A phenylalanine on one of the target's helices stands out at this site, with four side chains of the starting binder gathered around it. The target is a transposase IS200-like domain-containing protein from Cytophagales, possibly just one domain of it, and the binder is a helical miniprotein of 70 residues. All structures and binding outcomes here are computed, not measured.

Target sequence: MGLRNRKFYQEKNIFFTSTTCYCKLHLLAIGNSMQILAQSLNFCSNKYQAAILGYVLMPNHIHFILHVPDGAKRIDFMRDFKKFTSIKTRQEIEKYRPGDLENLRYKKDSQVFKVWQDRFDELYLESRELLHIKLNYIHTNPLQSHWNLSQKPEEYLHSSAMFYEQGIQNTVNLSHYMDFI

Starting binder: QSEEDWERLFDIVMEKVDPLMKQGNFPAARQIVEKFKEFASDDFDDYEELQELLQFLLEYIDYVEDQANQ

A model of the two together, with the target as the first chain:
Amino acid sequence: MGLRNRKFYQEKNIFFTSTTCYCKLHLLAIGNSMQILAQSLNFCSNKYQAAILGYVLMPNHIHFILHVPDGAKRIDFMRDFKKFTSIKTRQEIEKYRPGDLENLRYKKDSQVFKVWQDRFDELYLESRELLHIKLNYIHTNPLQSHWNLSQKPEEYLHSSAMFYEQGIQNTVNLSHYMDFI
Amino acid sequence: QSEEDWERLFDIVMEKVDPLMKQGNFPAARQIVEKFKEFASDDFDDYEELQELLQFLLEYIDYVEDQANQ
């Protein structure tokens, strides 16, 4: 039972992914950045025929569960997503909080501004149990005491919680994980 | 000639493209991007990166148009 389930999930190419803002700055709450991130997830998922099985957009980081039919394309997905959103988010910061832009300068005297940390974290979801753990983690992230962004997971608008609790579609085009296991 | 030079060019392109996208004028949005692809000098240090980004933007315009037609 367990070995077949792990092999099954490996063949399904399901990944938990996290990326964090440069210096953990709260950049994603500026302007329309949350909507930009959601639209970018939709665009990248369309481009790579990927599915978003769960997500949360926090003020300084994001988590999502990604299915890609060709697992190698997950790297291209993340490259395109981070590059596009880096530029669009910097434009939001320049527009709405221009004083914060200097906090993003990568090198003294450089005009290069960083939105994301260079690396992203990735975990292959090898079992149904691990997928449930990560989905629950994603949905309860806004409830952590230092965030306290909502009292219930489904009340935080920038996550997949309402889709799973109530079947309500979201600004991110979501697929239910059960369709892929 | 630096990374900030092509980022500023991309910013200018987006400033022209975004209003056209909101108006649903996708052919005009594509023409702006194609014009900038032709305008960009191939002696930029980051020429290939800029061309890749402008091509990515063309794909984005096509995506938005497809969503608008659904």

That phenylalanine is target F43. The binder's third helix covers it with F56, E59, Y60 and Y63, while the first helix lies along target I87, K88, R90 and Q91. Each design adds mutations to the current lead, initially the starting binder, and is compared with it.

The first design, D11→L/Y63→I, is predicted to bind worse. In the lead, binder D11 forms a salt bridge with target R90 and a hydrogen bond with Q91, and binder Y63 rests on target N42, F43 and N46. The new side chains have neither the charge nor the ring, but the variant has no reliable pose to show which loss matters.

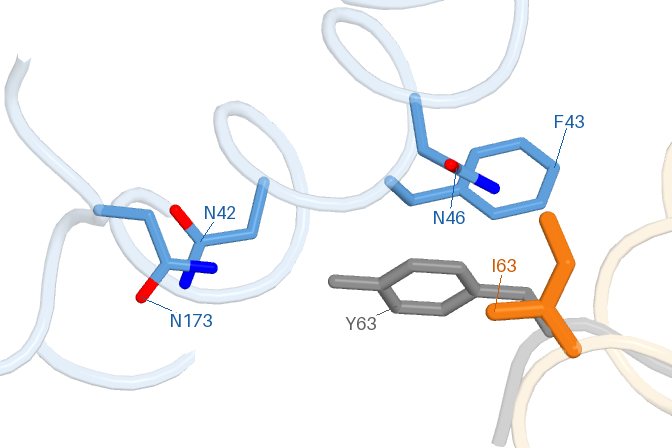
Y63→I beside target N42, F43, N46 and N173, with the old side chain gray, the new one orange and target residues blue. Throughout, dashed lines are the polar contacts of just the one model drawn; only those that persist from model to model count as bonds in the text.

With D66→E, predicted binding is about the same. Neither acid at this third-helix position makes steady contact with the target. A salt bridge appears between binder E49 and target K83 without evident benefit, and the lead stays.

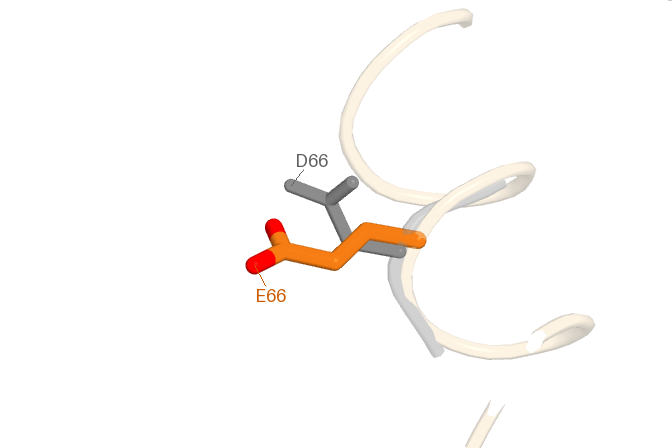
D66→E, with no target residue near enough to draw.

E7→D/E59→D is predicted to bind better and becomes the current lead. Both acids shorten by one carbon. Binder residue 7 switches its salt bridge from target R90 to K83, while residue 59 still touches target F43 and pairs with K47. Shorter side chains have less freedom to lose on binding, which may help, though the two contributions cannot be separated.

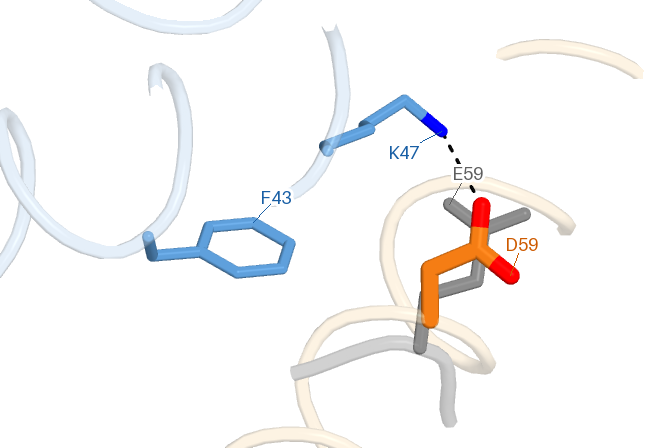
E59→D beside target F43 and K47.

For Y60→A/Y63→Q, the prediction is far worse binding, and no dependable pose emerges. Binder Y60 had covered target F43 and F84, and Y63 had lain against target N42, F43 and N46. Removing both rings probably strips too much packing surface from this aromatic patch.

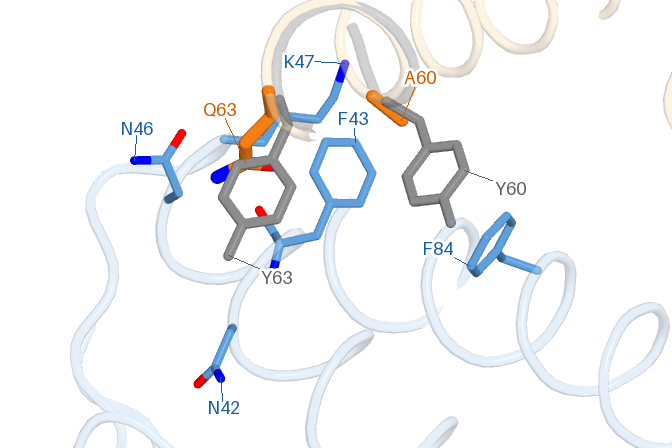
Y60→A/Y63→Q laid onto the earlier design's pose, near target N42, F43, N46, K47 and F84.

F56→L, on its own, is predicted to bind better and is carried forward. The binder's phenylalanine touched target F43, K47, D80 and F84, and leucine keeps all but K47. Binder D11 gains a hydrogen bond to target Q91 and binder L53 settles against target K83, although three salt bridges disappear elsewhere. The smaller, still hydrophobic side chain may let the helices seat more comfortably.

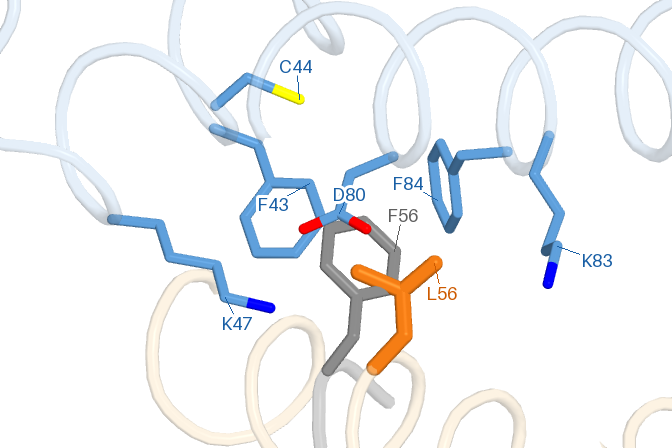
F56→L among target F43, C44, K47, D80, K83 and F84.

The design D11→Q/Y60→I is predicted to bind worse. Binder Q11 only grazes target R90, Q91 and E94, where aspartate had a salt bridge and a hydrogen bond. Binder I60 still reaches target F43 and F84, but without an aromatic face. Either change could be responsible, and new contacts from binder M14 and D18 do not compensate.

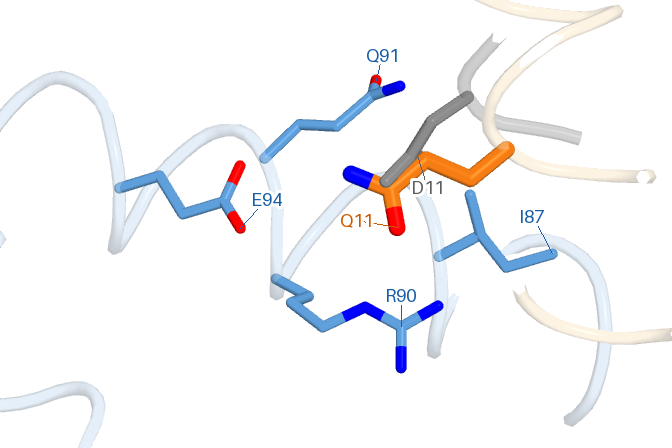
D11→Q near target I87, R90, Q91 and E94.

Far worse binding is predicted for D7→S/F10→K/Y63→M, which cannot be placed with confidence. Binder D7 was only brushing the target, so the likelier causes are the charge replacing binder F10 against hydrophobic target I87 and the loss of the binder's Y63 ring beside target F43.

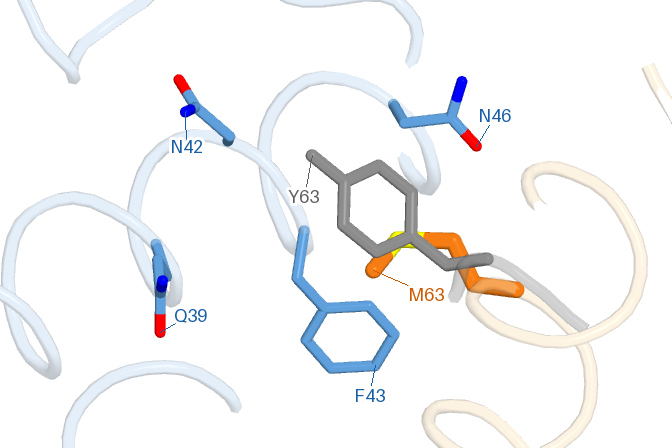
Y63→M near target Q39, N42, F43 and N46.

F10→L/D11→V/E15→T is predicted to bind far better and takes over as the current lead. Binder L10 keeps the contact with target I87. Binder V11 gives up aspartate's polar bonds to pack against target I87 and R90, and T15 hydrogen-bonds to target Q91 where glutamate had no steady partner. The pose shifts, bringing binder M14 onto target Q91 and restoring salt bridges from binder D7 and D18 to target K83 and K88. Compact nonpolar side chains plausibly suit I87, but the credit belongs to the three mutations together.

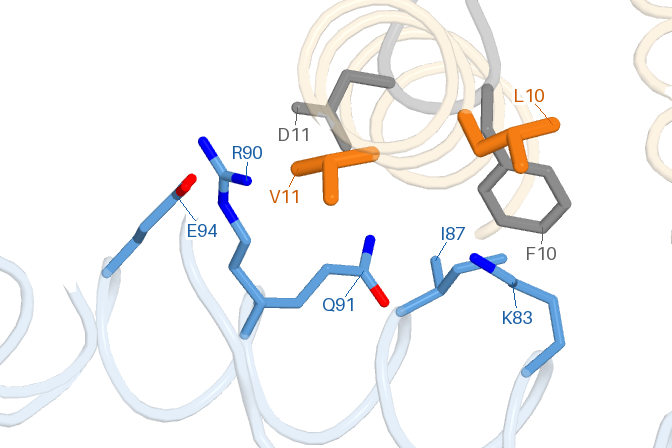
F10→L and D11→V near target K83, I87, R90, Q91 and E94.

M14→L/L56→F/L57→V/Y63→A comes out far worse in predicted binding, with no trustworthy pose. In the lead, binder M14 touches target Q91, L56 touches target F43 and D80, and L57 only skims target I87. The design both restores the less favored phenylalanine at binder position 56 and removes the Y63 ring, so disruption around target F43 is a reasonable guess.

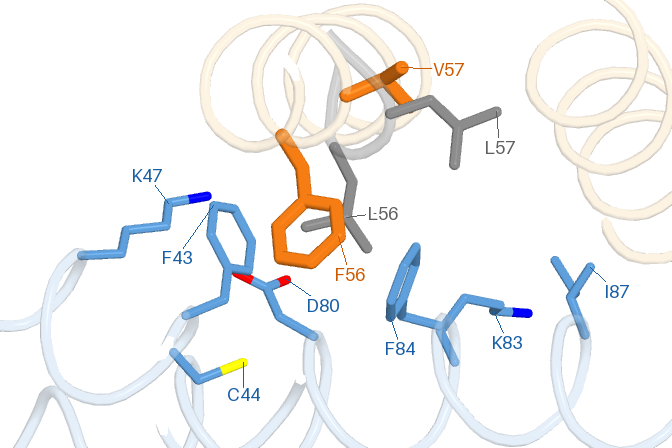
L56→F and L57→V near target F43, C44, K47, D80, K83, F84 and I87.

The design R8→A/L10→E/L56→I/Y63→H is predicted to bind far worse. Binder R8 had little contact to lose, and I56 touches more target residues than leucine did. However, binder E10 puts a charge against target I87, binder V11 loses its hold on that residue, and binder H63 no longer reaches target N42. The D7 salt bridge to target K83 also goes. An acid against a hydrophobic side chain may cost more than the scattered new contacts repay.

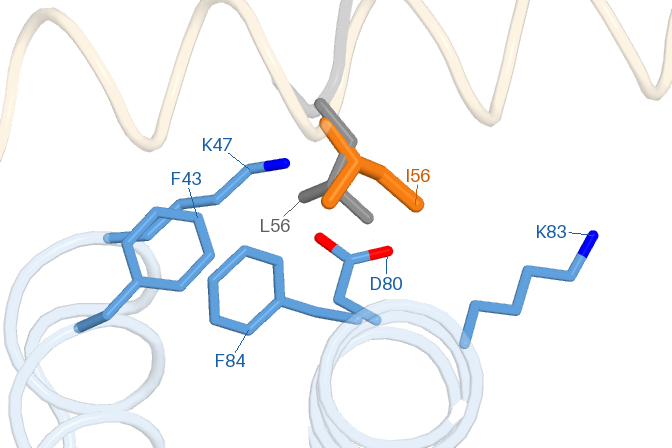
L56→I among target F43, K47, D80, K83 and F84.

With E3→M/D18→N/L56→E/D59→E, predicted binding is far worse and the pose is unresolved. Binder E3 had no steady partner, and D59→E keeps the charge that paired with target K47. More suspect are binder N18, which cannot form a salt bridge with target K88, and binder E56, which would put an acid beside target F43 and the like-charged D80.

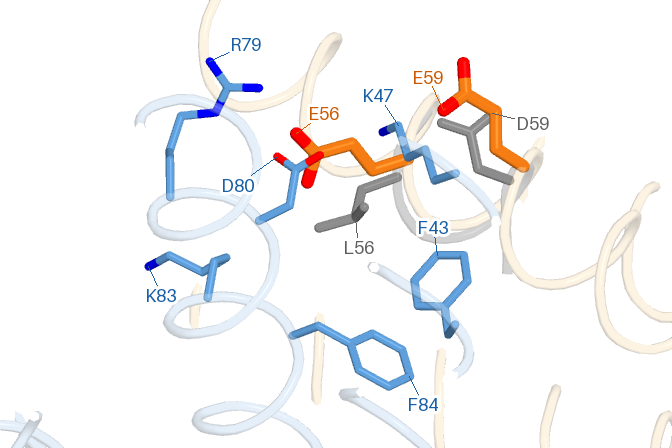
L56→E and D59→E laid onto the earlier design's pose, near target F43, K47, R79, D80, K83 and F84.

V17→I/Q51→D/D66→E leaves predicted binding essentially unchanged. Binder positions 17 and 51 stay clear of the target, and E66 just brushes target N46. Binder M14 picks up target F84 and K88, but the lead is retained.

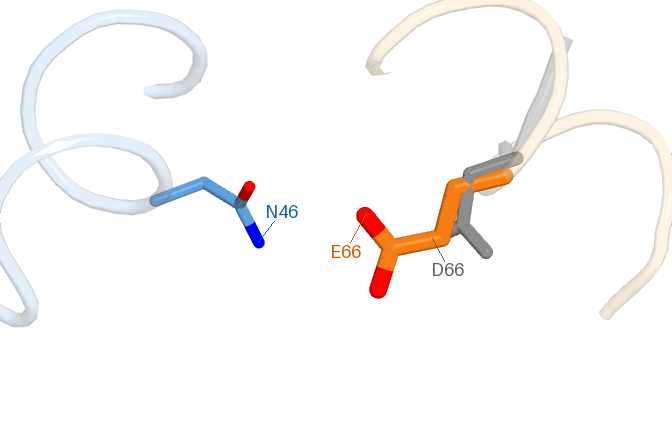
D66→E near target N46.

W6→K/K35→A/E48→K/L53→S is predicted to bind better and becomes the current lead. Binder positions 6, 35 and 48 have no steady target contact before or after, and S53 scarcely reaches target K83, on which leucine had packed. Binder E4 gains a salt bridge to target R105. The effect may be indirect, since the mutated residues' own contacts do not explain it.

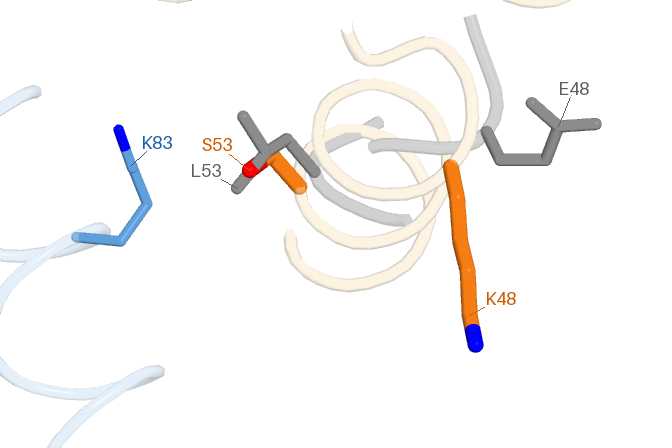
L53→S and E48→K, with target K83.

E3→D makes little difference to predicted binding and is not kept. In the lead, binder E3 forms a salt bridge with target K83, which the shorter aspartate loses. That pairing appears dispensable, perhaps because binder D7 also engages the lysine.

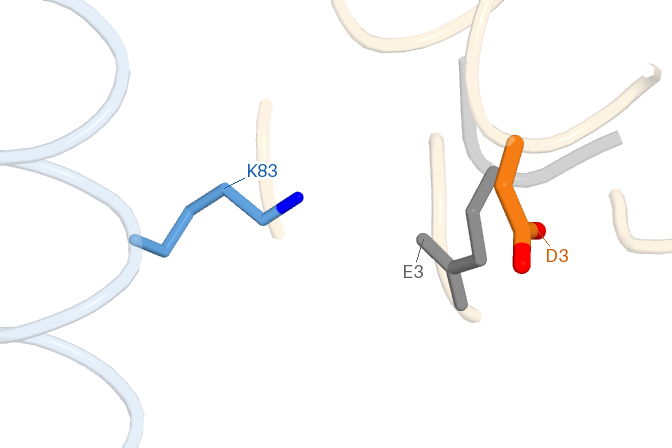
E3→D near target K83.

V11→Y/D59→Q is predicted to bind far worse. Binder Y11 leaves target I87, lying instead on R90 and Q91 and hydrogen-bonding to E94. Binder Q59 still touches target F43, but its salt bridge to K47 becomes a neutral hydrogen bond. Binder E4 also loses its bonds to target R105 and the F113 backbone. The bulky ring may displace the first helix, though the missing charge could matter too.

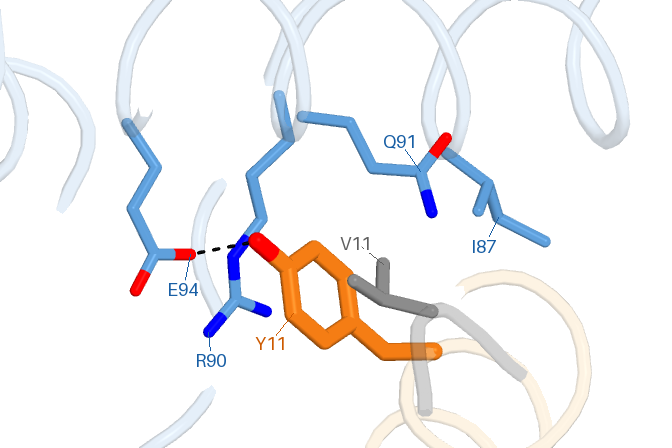
V11→Y near target I87, R90, Q91 and E94.

For F36→A, the binding prediction hardly moves, and the lead stands. The position is on the binder's second helix, and neither side chain has steady target contact. This says little about whether the binder would fold as well without the ring.

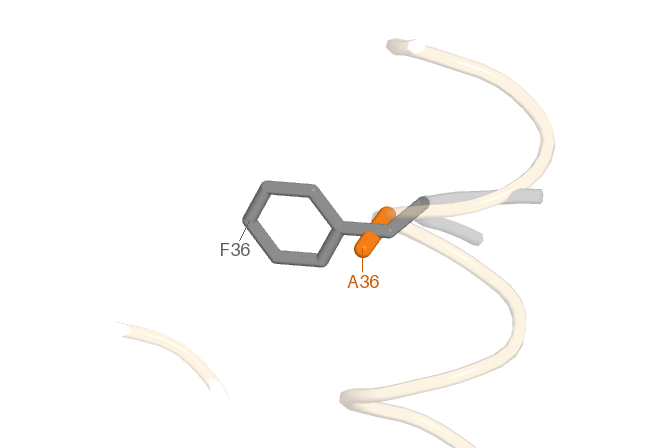
F36→A, with no target residue within drawing range.

The design E4→D/D18→A/S53→I/D59→L is predicted to bind far worse. Binder E4 had reached target R90, R105, V112 and the F113 backbone, whereas the shorter D4 keeps only R90. Binder A18 loses target K88 and Q91, and L59 touches target F43 and K47 without a salt bridge. Binder I53 gains packing on target K83, apparently too little to offset polar losses at three places.

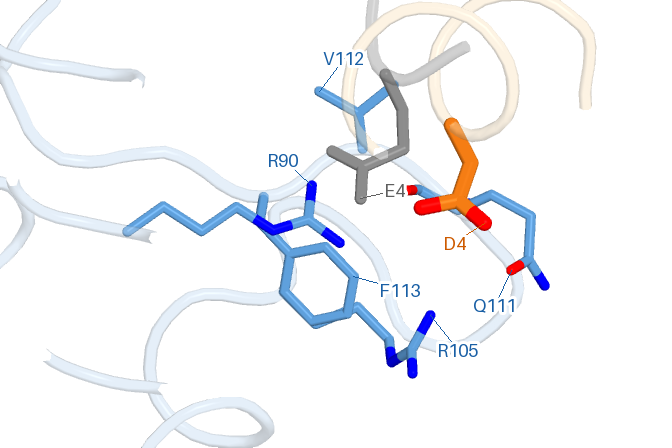
E4→D near target R90, R105, Q111, V112 and F113.

Q1→M/E49→D is predicted to bind about as well as the lead and is not adopted. Neither the binder's first residue nor position 49 on its third helix holds a steady target contact, before or after.

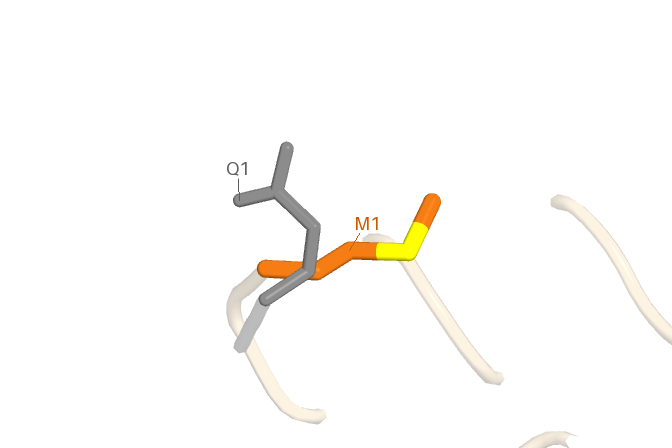
Q1→M, with no target residue close enough to show.

The best design overall combines E7→D/E59→D, F56→L, F10→L/D11→V/E15→T and W6→K/K35→A/E48→K/L53→S. It is predicted to bind far better than the starting binder, with a confidently modelled interface.

Final binder: QSEEDKDRLLVIVMTKVDPLMKQGNFPAARQIVEAFKEFASDDFDDYKELQESLQLLLDYIDYVEDQANQ

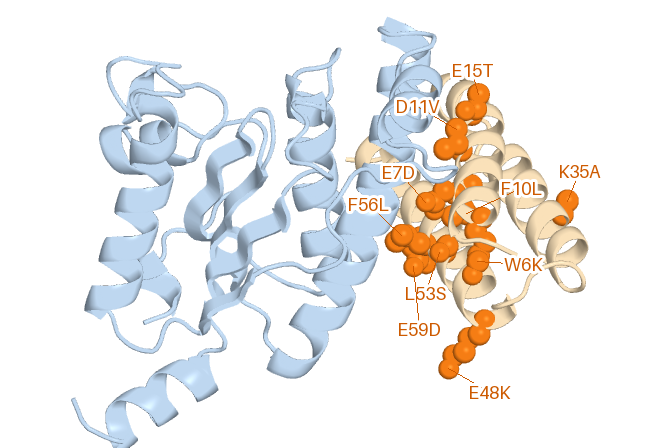
The final complex, with the target pale blue, the binder pale orange and side chains that differ from the start as orange spheres.

Against this target, the predictions favor covering two hydrophobic patches and pairing acids with the basic residues around them. At target F43 and F84, they favor leucine over phenylalanine at binder position 56, alongside tyrosines at 60 and 63. Every design replacing either tyrosine is predicted to bind worse, although each also carries other mutations. At target I87, they favor nonpolar L10, V11 and M14 on the binder, with T15 hydrogen-bonding to target Q91.

Around these patches, the favored binder acids are E4, long enough to reach target R105 and the F113 backbone, D7 for target K83 and R90, D18 for target K88, and D59 for target K47. Judging from combined mutations, the changes to avoid are charges at binder positions 10 and 56, a bulky ring at 11, a shorter acid at 4, and neutral residues at 18 and 59. The substitutions tried at binder positions 1, 3, 17, 36, 49, 51 and 66 leave predicted binding about where it was.